# Recognition of the toxin RelE by a helical minibinder

The surface covered on the addiction module toxin RelE consists mainly of two helices and the loop between them, bordered by a strand and the amino terminus. It mixes aliphatic and aromatic side chains with amides, hydroxyls and charged groups. A 64-residue minibinder lays two helices of its own against this surface.

Target sequence: MYEIKAEDTFIQDVNRWSKKIPNLWDEIQAITSYMQETGEIPEEYDPHLLTNEELNYVGYFEFHLFEGKLDLLVIHTKNKNKKVFRLVRLGSHNELFHSDLR

Starting binder sequence: NLTFSEQLIKAHGKRAARFEEAIREAKERGDTEKAKTLESVLGGQTDLYEHLLASVEELEAEEQ

Predicted starting complex, target first:
């Protein structure tokens, strides 16, 4: 059983994107409920570690929402010892990896 | 028509009610592990919802 902790940046991203994408919150609740229950992210969300040292968020994890049918992904960390997923950002590849960190 | 904050409140209320019903049913059948799991999931989902709702309400107030 994992906890989900959302940073203010993630919440602001969700708020902004929800105006453009109906059902975004339903998708987020579905995946975060699964993450709480299992400590895992389903393969259809294409979870992986970010390794490109030239881009933002190297060392963080990502997964894609809506089975990758939209360019919309979540940036997060995972702490196995404390059993916590920390949600950091939500957005497109260009927005997250090619803009200045806030 | 409903504002985004009103839509979130309505949607979360429906979802929370489903969780509460499932928790009651698990307790009635003696499945305390399931009830405990569902309570924890609902708690975390409520925390996320409250965080989002606060952000949405703040932005809606600024748009006035």
């Amino acid at each position: 059983m994992y906890e989900i902790k959302a940073e203010d940046t993630f919440i602001q991203d969700v708020n902004r994107w929800s105006k453009k994408i109906p059902n975004l919150w339903d998708e987020i609740q579905a995946i975060t409920s699964y993450m709480q229950e299992t400590g895992e992210i389903p393969e259809e969300y294409d979870p992986h570690l970010l390794t490109n040292e030239e881009l933002n968020y190297v060392g963080y994890f990502e997964f894609h929402l809506f089975e990758g049918k939209l360019d919309l992904l979540v940036i997060h960390t995972k702490n196995k010892n404390k059993k916590v997923f920390r949600l950091v950002r939500l957005g497109s590849h260009n927005e997250l990896f090619h803009s200045d960190l806030r | 028509n409903l504002t985004f904050s009103e839509q979130l409140i309505k949607a979360h209320g429906k979802r929370a009610a489903r969780f509460e019903e499932a928790i009651r049913e698990a307790k009635e059948r003696g499945d305390t592990e399931k009830a405990k799991t569902l309570e924890s999931v609902l708690g975390g989902q409520t925390d996320l919802y409250e965080h989002l709702l606060a952000s949405v309400e703040e932005l809606e107030a600024e748009e006035q």

Each step makes one edit to the template, meaning the best design so far, which is initially the starting binder. All structures and binding effects here are computed estimates that await confirmation by experiment.

## Step 1: L48H

Leu48, on the binder's second helix, rests against the target's Ile4, Trp25 and Thr32. If the binder undergoes L48H, its complex with the target is predicted to form far less readily. The variant cannot be placed reliably on the target. A polar imidazole is probably a poor substitute for leucine in these largely nonpolar surroundings.

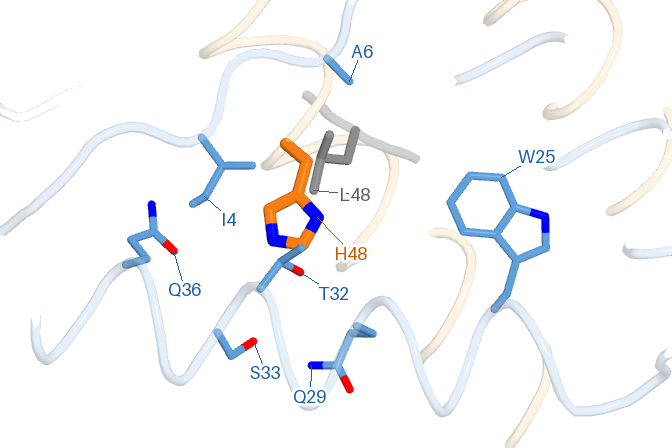
L48H near the target's Ile4, Trp25 and Thr32, with the old side chain gray, the new one orange and target residues blue. Here and below, any dashes link polar atoms that lie close in one sampled model; a bond that most other predictions lack is treated as absent in the text.

## Step 2: H51V

The binder's His51 hydrogen-bonds to the target's Asp8 and lies against both Asp8 and Ile11. After H51V, the binder is expected to bind more loosely. No dependable arrangement of the complex emerges. Short, branched valine may be unable to reproduce the reach and flat shape of histidine.

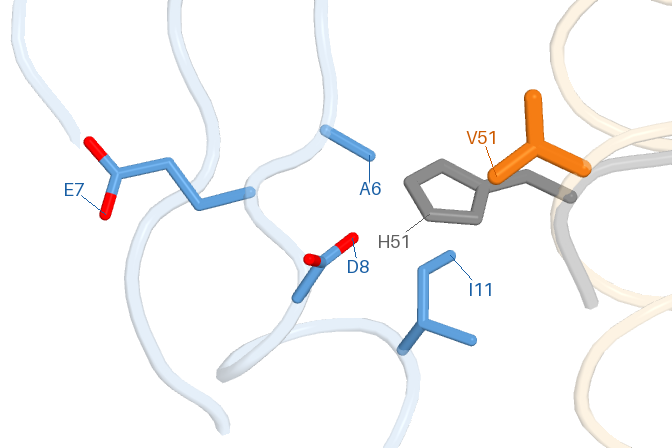
H51V beside the target's Asp8 and Ile11.

## Step 3: E63L

Near the binder's carboxyl terminus, Glu63 forms a salt bridge with the target's Lys19. Against the template, the E63L variant loses heavily on predicted affinity. Its binding geometry is uncertain, but leucine cannot pair with a charge, so loss of the salt bridge is a plausible cause.

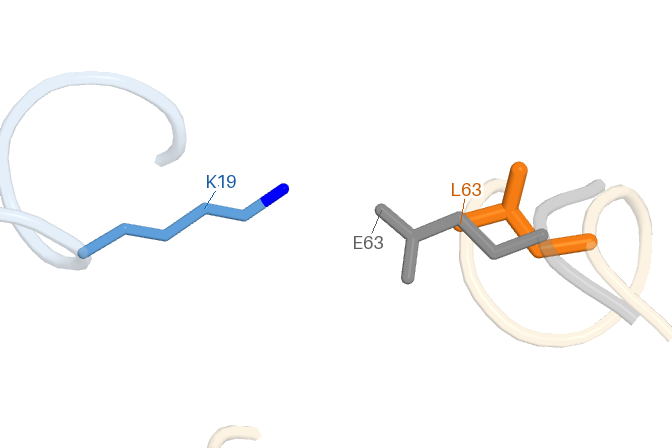
E63L near the target's Lys19, with the variant laid onto the template's pose.

## Step 4: H12S

His12, on the binder's first helix, only grazes the target's Gln29. With H12S, modelled binding deteriorates sharply relative to the template. The variant has no trustworthy placement, and so slight an original contact does not explain so large an effect.

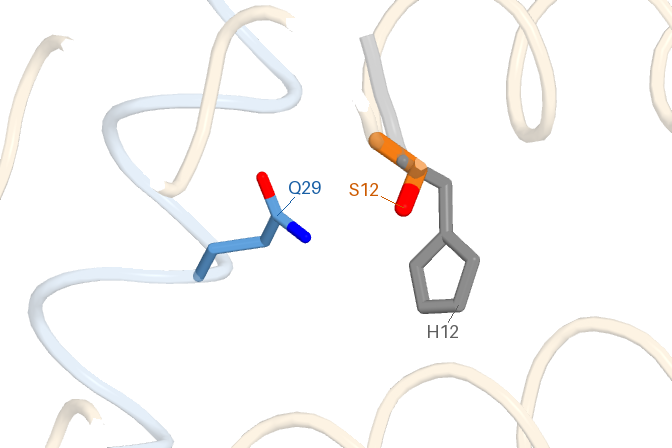
H12S next to the target's Gln29.

## Step 5: L52Y

The binder's Leu52 sits among the target's Ile11, Val14, Asn15 and Trp25. Versus the template, the L52Y variant is predicted to be much the weaker binder. Its contacts cannot be assigned with confidence. The rigid, hydroxyl-tipped ring of tyrosine is probably too bulky for this hydrophobic patch.

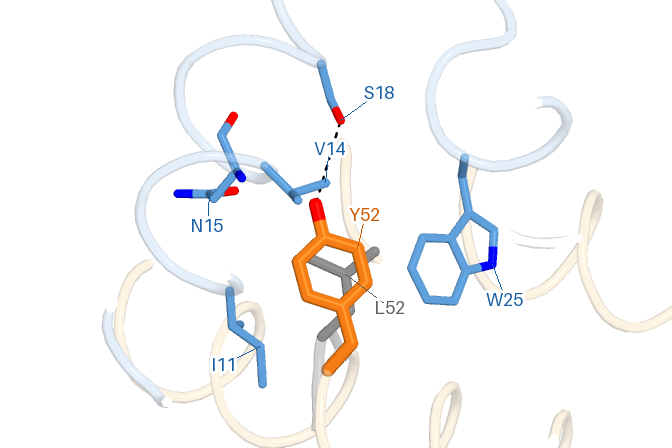
L52Y among the target's Ile11, Val14, Asn15 and Trp25.

## Step 6: V41R

Val41 of the binder touches the target's Met1, Ser33 and Gln36. If the binder undergoes V41R, the complex is expected to form far less readily. How the variant would sit remains unresolved. A long, charged side chain may be hard to accommodate where compact valine fits.

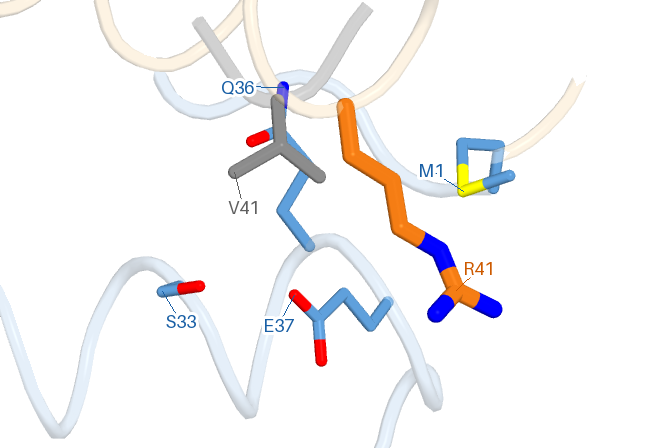
V41R with the target's Met1, Ser33, Gln36 and Glu37.

## Step 7: G44N

The binder's Gly44 makes only glancing contact with the target's Gln36. After G44N, the binder is predicted to bind much more loosely, and it takes up no well-defined position. The absence of a side chain may let the second helix approach the target closely, in which case asparagine would obstruct it.

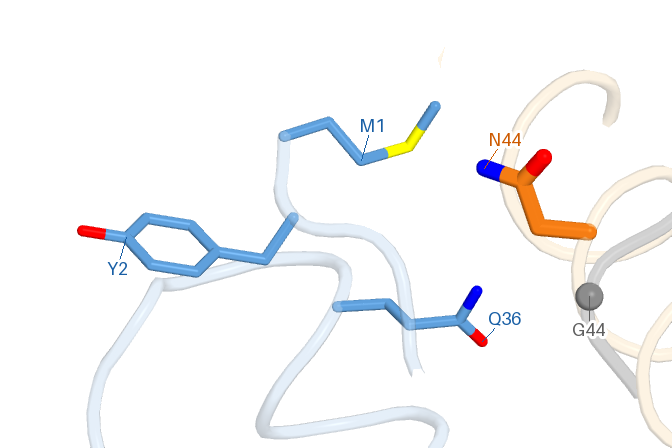
G44N near the target's Met1, Tyr2 and Gln36.

## Step 8: R15F

Arg15, on the binder's first helix, leans on the target's Gln29. Against the template, the R15F variant wins on predicted affinity. Phe15 keeps that contact, while the binder's Leu48 parts from the target's Thr32. Since arginine makes no salt bridge with the target here, a broad, uncharged ring plausibly serves better as a packing surface. R15F enters the template.

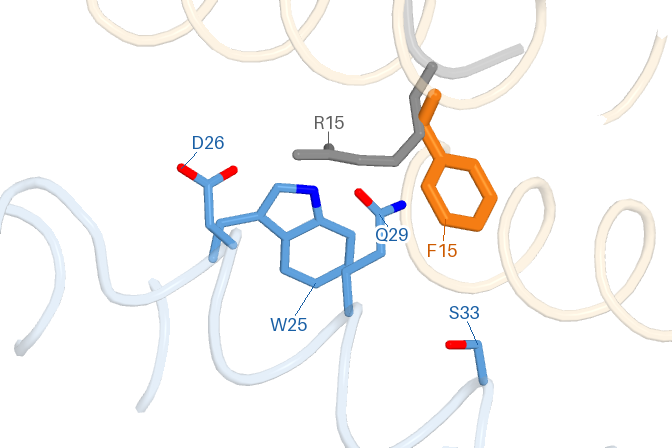
R15F facing the target's Trp25, Asp26, Gln29 and Ser33.

## Step 9: L52M

In the current template, the binder's Leu52 contacts the target's Ile11, Val14 and Trp25. With L52M, computed binding improves greatly, and the edit is carried forward.

Met52 has the same partners, which suggests that its flexible, unbranched chain fits them more comfortably. The first helix may also seat better, since the binder's Phe4 now reaches the target's Val14, and the binder's Ala11 meets the target's Trp25 and Asp26. The gain comes even though the binder's His51 loses its hydrogen bond to the target's Asp8.

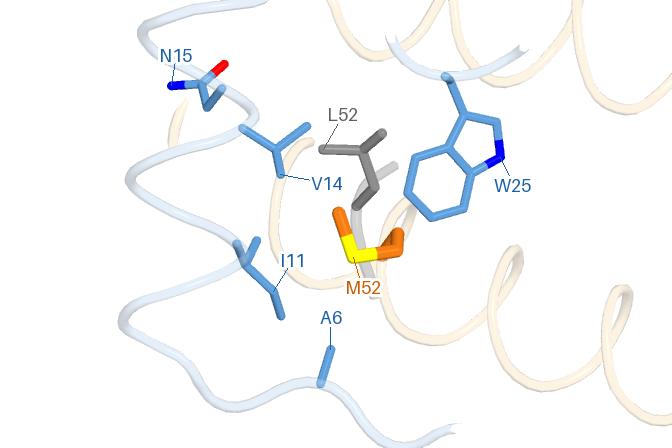
L52M among the target's Ile11, Val14 and Trp25.

## Step 10: H51E

The binder's His51 now simply rests on the target's Ile11. Versus the template, the H51E variant is predicted to be the weaker binder. Glu51 still touches Ile11, and the binder's Leu59 gains contact with the target's Asn15. The likely cost is that of holding a carboxylate against a hydrocarbon side chain. Histidine stays.

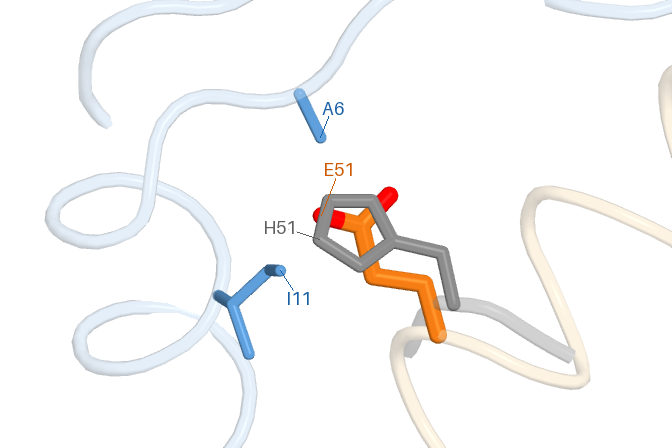
H51E beside the target's Ala6 and Ile11.

## Step 11: F4P

Phe4, at the start of the binder's first helix, lies against the target's Val14, Asn15 and Ser18. If the binder undergoes F4P, the complex is predicted to form more readily.

Pro4 touches the target's Asn15 and Lys19. Elsewhere, the binder's Gln7 gains a hydrogen bond to the target's backbone at Ser18, and the binder's Met52 and Leu59 reach the target's Phe10 and Asn15, respectively. Proline is well tolerated in the first turn of a helix, and its smaller ring may let this end settle nearer the target's loop. F4P joins R15F and L52M in the template.

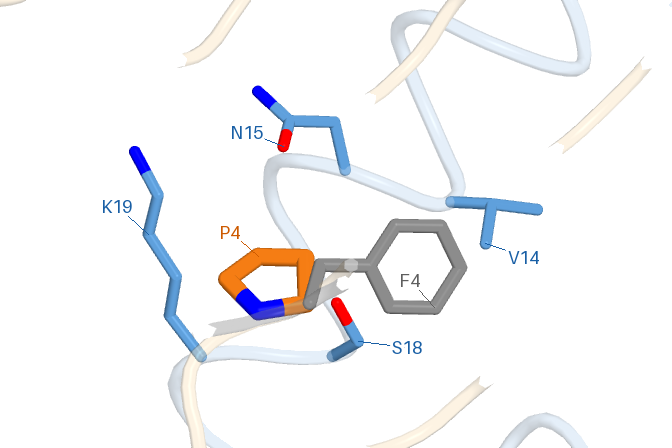
F4P near the target's Val14, Asn15, Ser18 and Lys19.

## Step 12: Q45I

The binder's Gln45 hydrogen-bonds to the target's Gln29, Thr32 and Gln36, and presses against Ser33 and Gln36. After Q45I, the binder is expected to bind far more loosely.

Ile45 touches Ser33 and has a backbone hydrogen bond with Gln36, but its side chain can neither donate nor accept one. The binder's Gln7 also loses its bonds to the target's Ile21 and Pro22. These polar losses probably outweigh renewed contact between the binder's Leu48 and the target's Thr32.

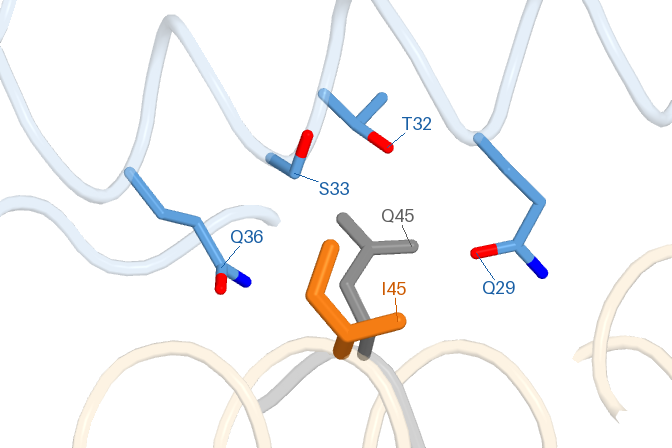
Q45I facing the target's Gln29, Thr32, Ser33 and Gln36.

## Step 13: V41R

The edit of step 6 recurs in a template whose Val41 contacts the target's Met1, Ser33 and Glu37. Against this template, the V41R variant loses by a wide margin on computed affinity.

Arg41 looks well supplied with partners, touching Met1, hydrogen-bonding to Ser33 and forming a salt bridge with Glu37. However, the binder's Gln7 loses its bonds to the target's backbone at Ile21, Pro22 and Leu24. Making room for arginine may shift the whole binder, so that a local gain is paid for elsewhere.

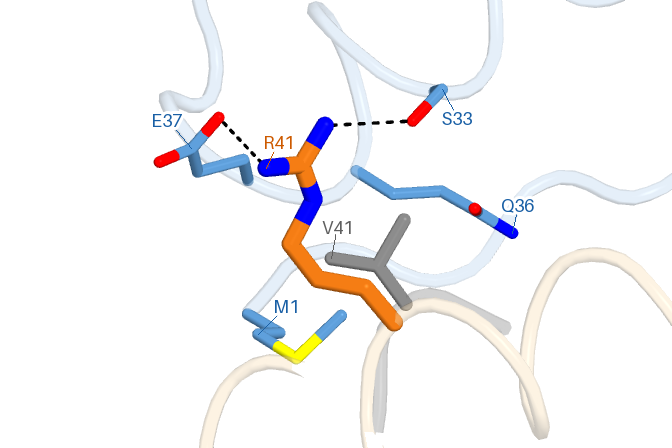
V41R beside the target's Met1, Ser33 and Glu37.

## Step 14: F15V

The binder's Phe15 spans the target's Gln29 and Ser33. With F15V, predicted binding deteriorates severely relative to the template. Val15 reaches only Gln29. The binder's Phe19 takes up contact with the target's Ser33, but the binder's Gln7 loses bonds to the target's Ile21, Pro22 and Leu24. The position appears to need a broad surface as well as nonpolar character.

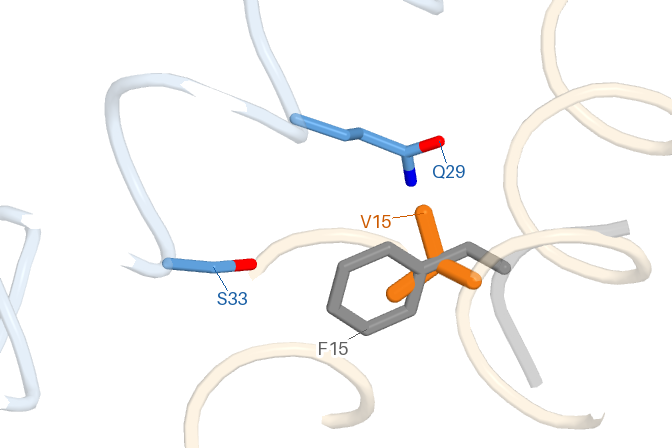
F15V opposite the target's Gln29 and Ser33.

## Step 15: Q45R

This edit puts arginine in place of the binder's Gln45, the hydrogen-bonding partner of the target's Gln29, Thr32 and Gln36. Versus the template, the Q45R variant is expected to be by far the weaker binder. It yields no reliable bound structure. Taken with Q45I, this suggests that both the length of glutamine and its ability to donate and accept hydrogen bonds matter.

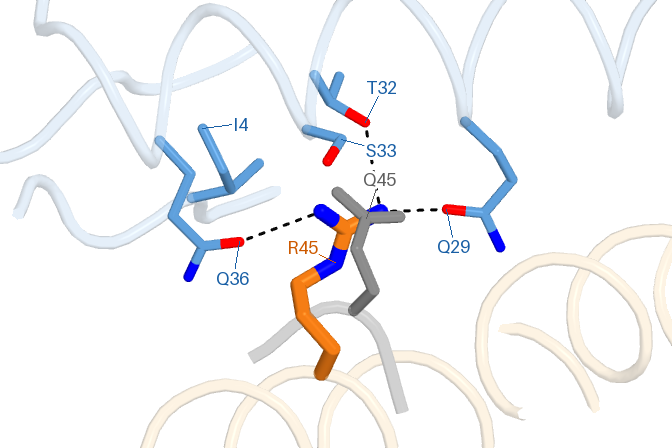
Q45R among the target's Gln29, Thr32, Ser33 and Gln36.

## Step 16: L59H

Leu59, late in the binder's second helix, lies on the target's Gln12 and Asn15. If the binder undergoes L59H, the complex is predicted to form less readily. His59 touches and hydrogen-bonds to Gln12 but leaves Asn15, and the binder's His51 bonds to the target's backbone at Ala6. These additions seem not to repay the loss of bonds from the binder's Gln7 to the target's Ile21, Pro22 and Leu24.

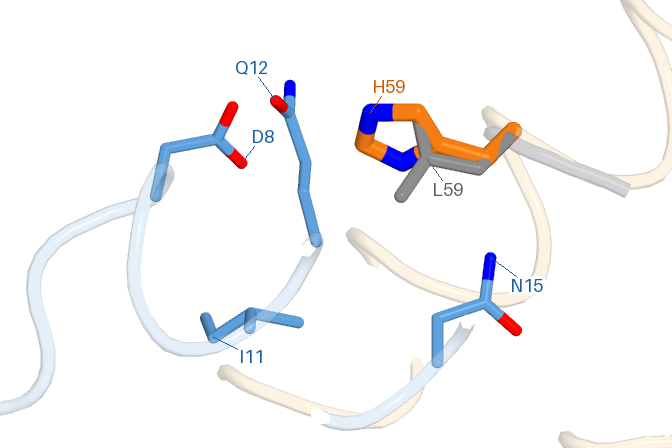
L59H near the target's Gln12 and Asn15.

## Step 17: V41Y

Tyrosine replaces the binder's Val41, which nestles against the target's Met1, Ser33 and Glu37. After V41Y, the binder is expected to bind more loosely. Tyr41 retains Met1 and Glu37 but loses Ser33. Backbone hydrogen bonds appear elsewhere, while the binder's Gln7 lets go of the target's Ile21 and Pro22. As with arginine, extra bulk probably alters how the binder sits.

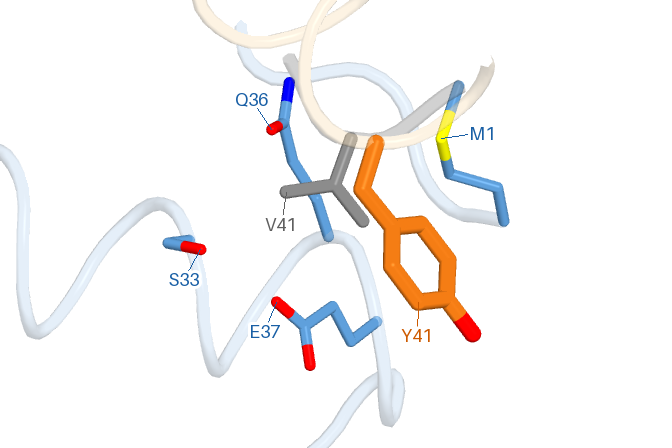
V41Y with the target's Met1, Ser33 and Glu37.

## Step 18: L59F

Phenylalanine replaces the binder's Leu59, the neighbour of the target's Gln12 and Asn15. Against the template, the L59F variant loses on modelled affinity. Phe59 keeps both partners and adds the target's Ile11, and the binder's Val56 meets the target's Trp25. Yet the binder's Gln7 again separates from the target's Ile21 and Pro22, which may cost more than the added packing returns.

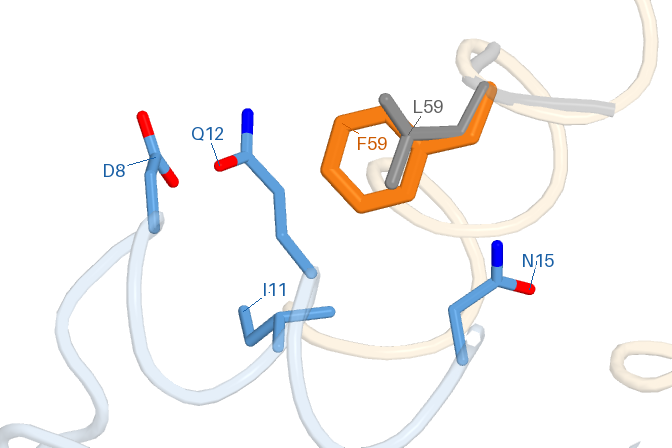
L59F beside the target's Ile11, Gln12 and Asn15.

## Step 19: Q7V

The binder's Gln7 hydrogen-bonds to the target's backbone at Ser18, Ile21, Pro22, Leu24 and Trp25, and rests against Pro22. With Q7V, computed binding deteriorates greatly relative to the template.

Val7 merely brushes Pro22. The binder's Pro4 loses the target's Asn15 and Lys19, and the binder's Ala11 loses the target's Trp25. The glutamine amide therefore seems to anchor the first helix by satisfying exposed backbone groups, which valine cannot do.

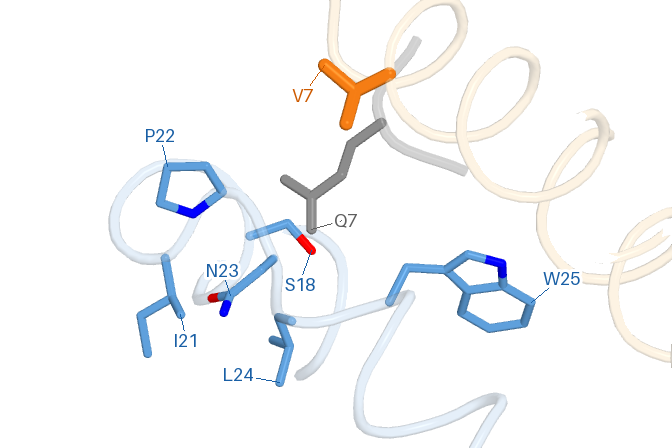
Q7V near the target's Ser18, Ile21, Pro22, Leu24 and Trp25.

## The resulting design

The best design of the series is the template from step 11, carrying F4P, R15F and L52M. It is predicted to bind far better than the starting binder, and its interface is modelled with confidence.

Final binder sequence: NLTPSEQLIKAHGKFAARFEEAIREAKERGDTEKAKTLESVLGGQTDLYEHMLASVEELEAEEQ

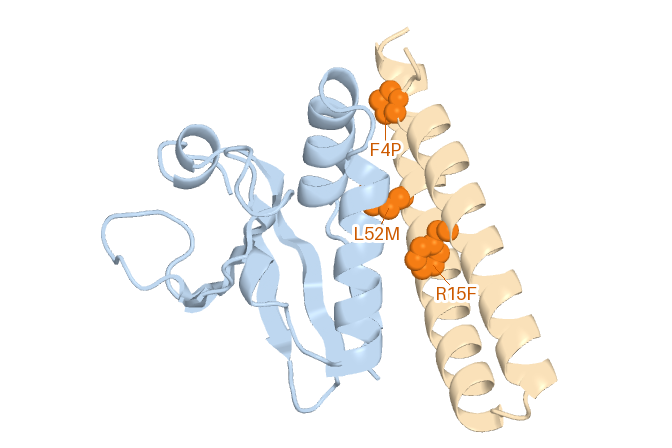
The whole final complex, with the target pale blue, the binder pale orange and the side chains that differ from the start as orange spheres.

## What RelE asks of a binder

The predictions favor a nonpolar core with closely matched polar contacts around it. In the core, the binder's Leu48 and Met52 cover the target's Ile4, Phe10, Ile11, Val14 and Trp25. Flexible methionine is preferred to leucine at binder position 52, while tyrosine there and histidine at 48 are strongly disfavored. On the binder's first helix, position 15 does best with a broad aromatic ring, and position 4 does better with proline than with phenylalanine.

The favored polar anchors are glutamines, with the binder's Gln7 engaging the backbone in and around the target's loop, and the binder's Gln45 engaging the target's Gln29, Thr32 and Gln36. The predictions also favor keeping the binder's Glu63 opposite the target's Lys19, and histidine at binder positions 12 and 51, although the contacts explain the histidines less well.

The changes to avoid are those that remove these polar groups or add bulk at the binder's Val41, Gly44 or Leu59. Several variants gain a local contact yet are predicted to bind more weakly as Gln7 loses hold of the target's loop. On this surface, the predictions favor side chains that fit their own site while leaving both binder helices seated.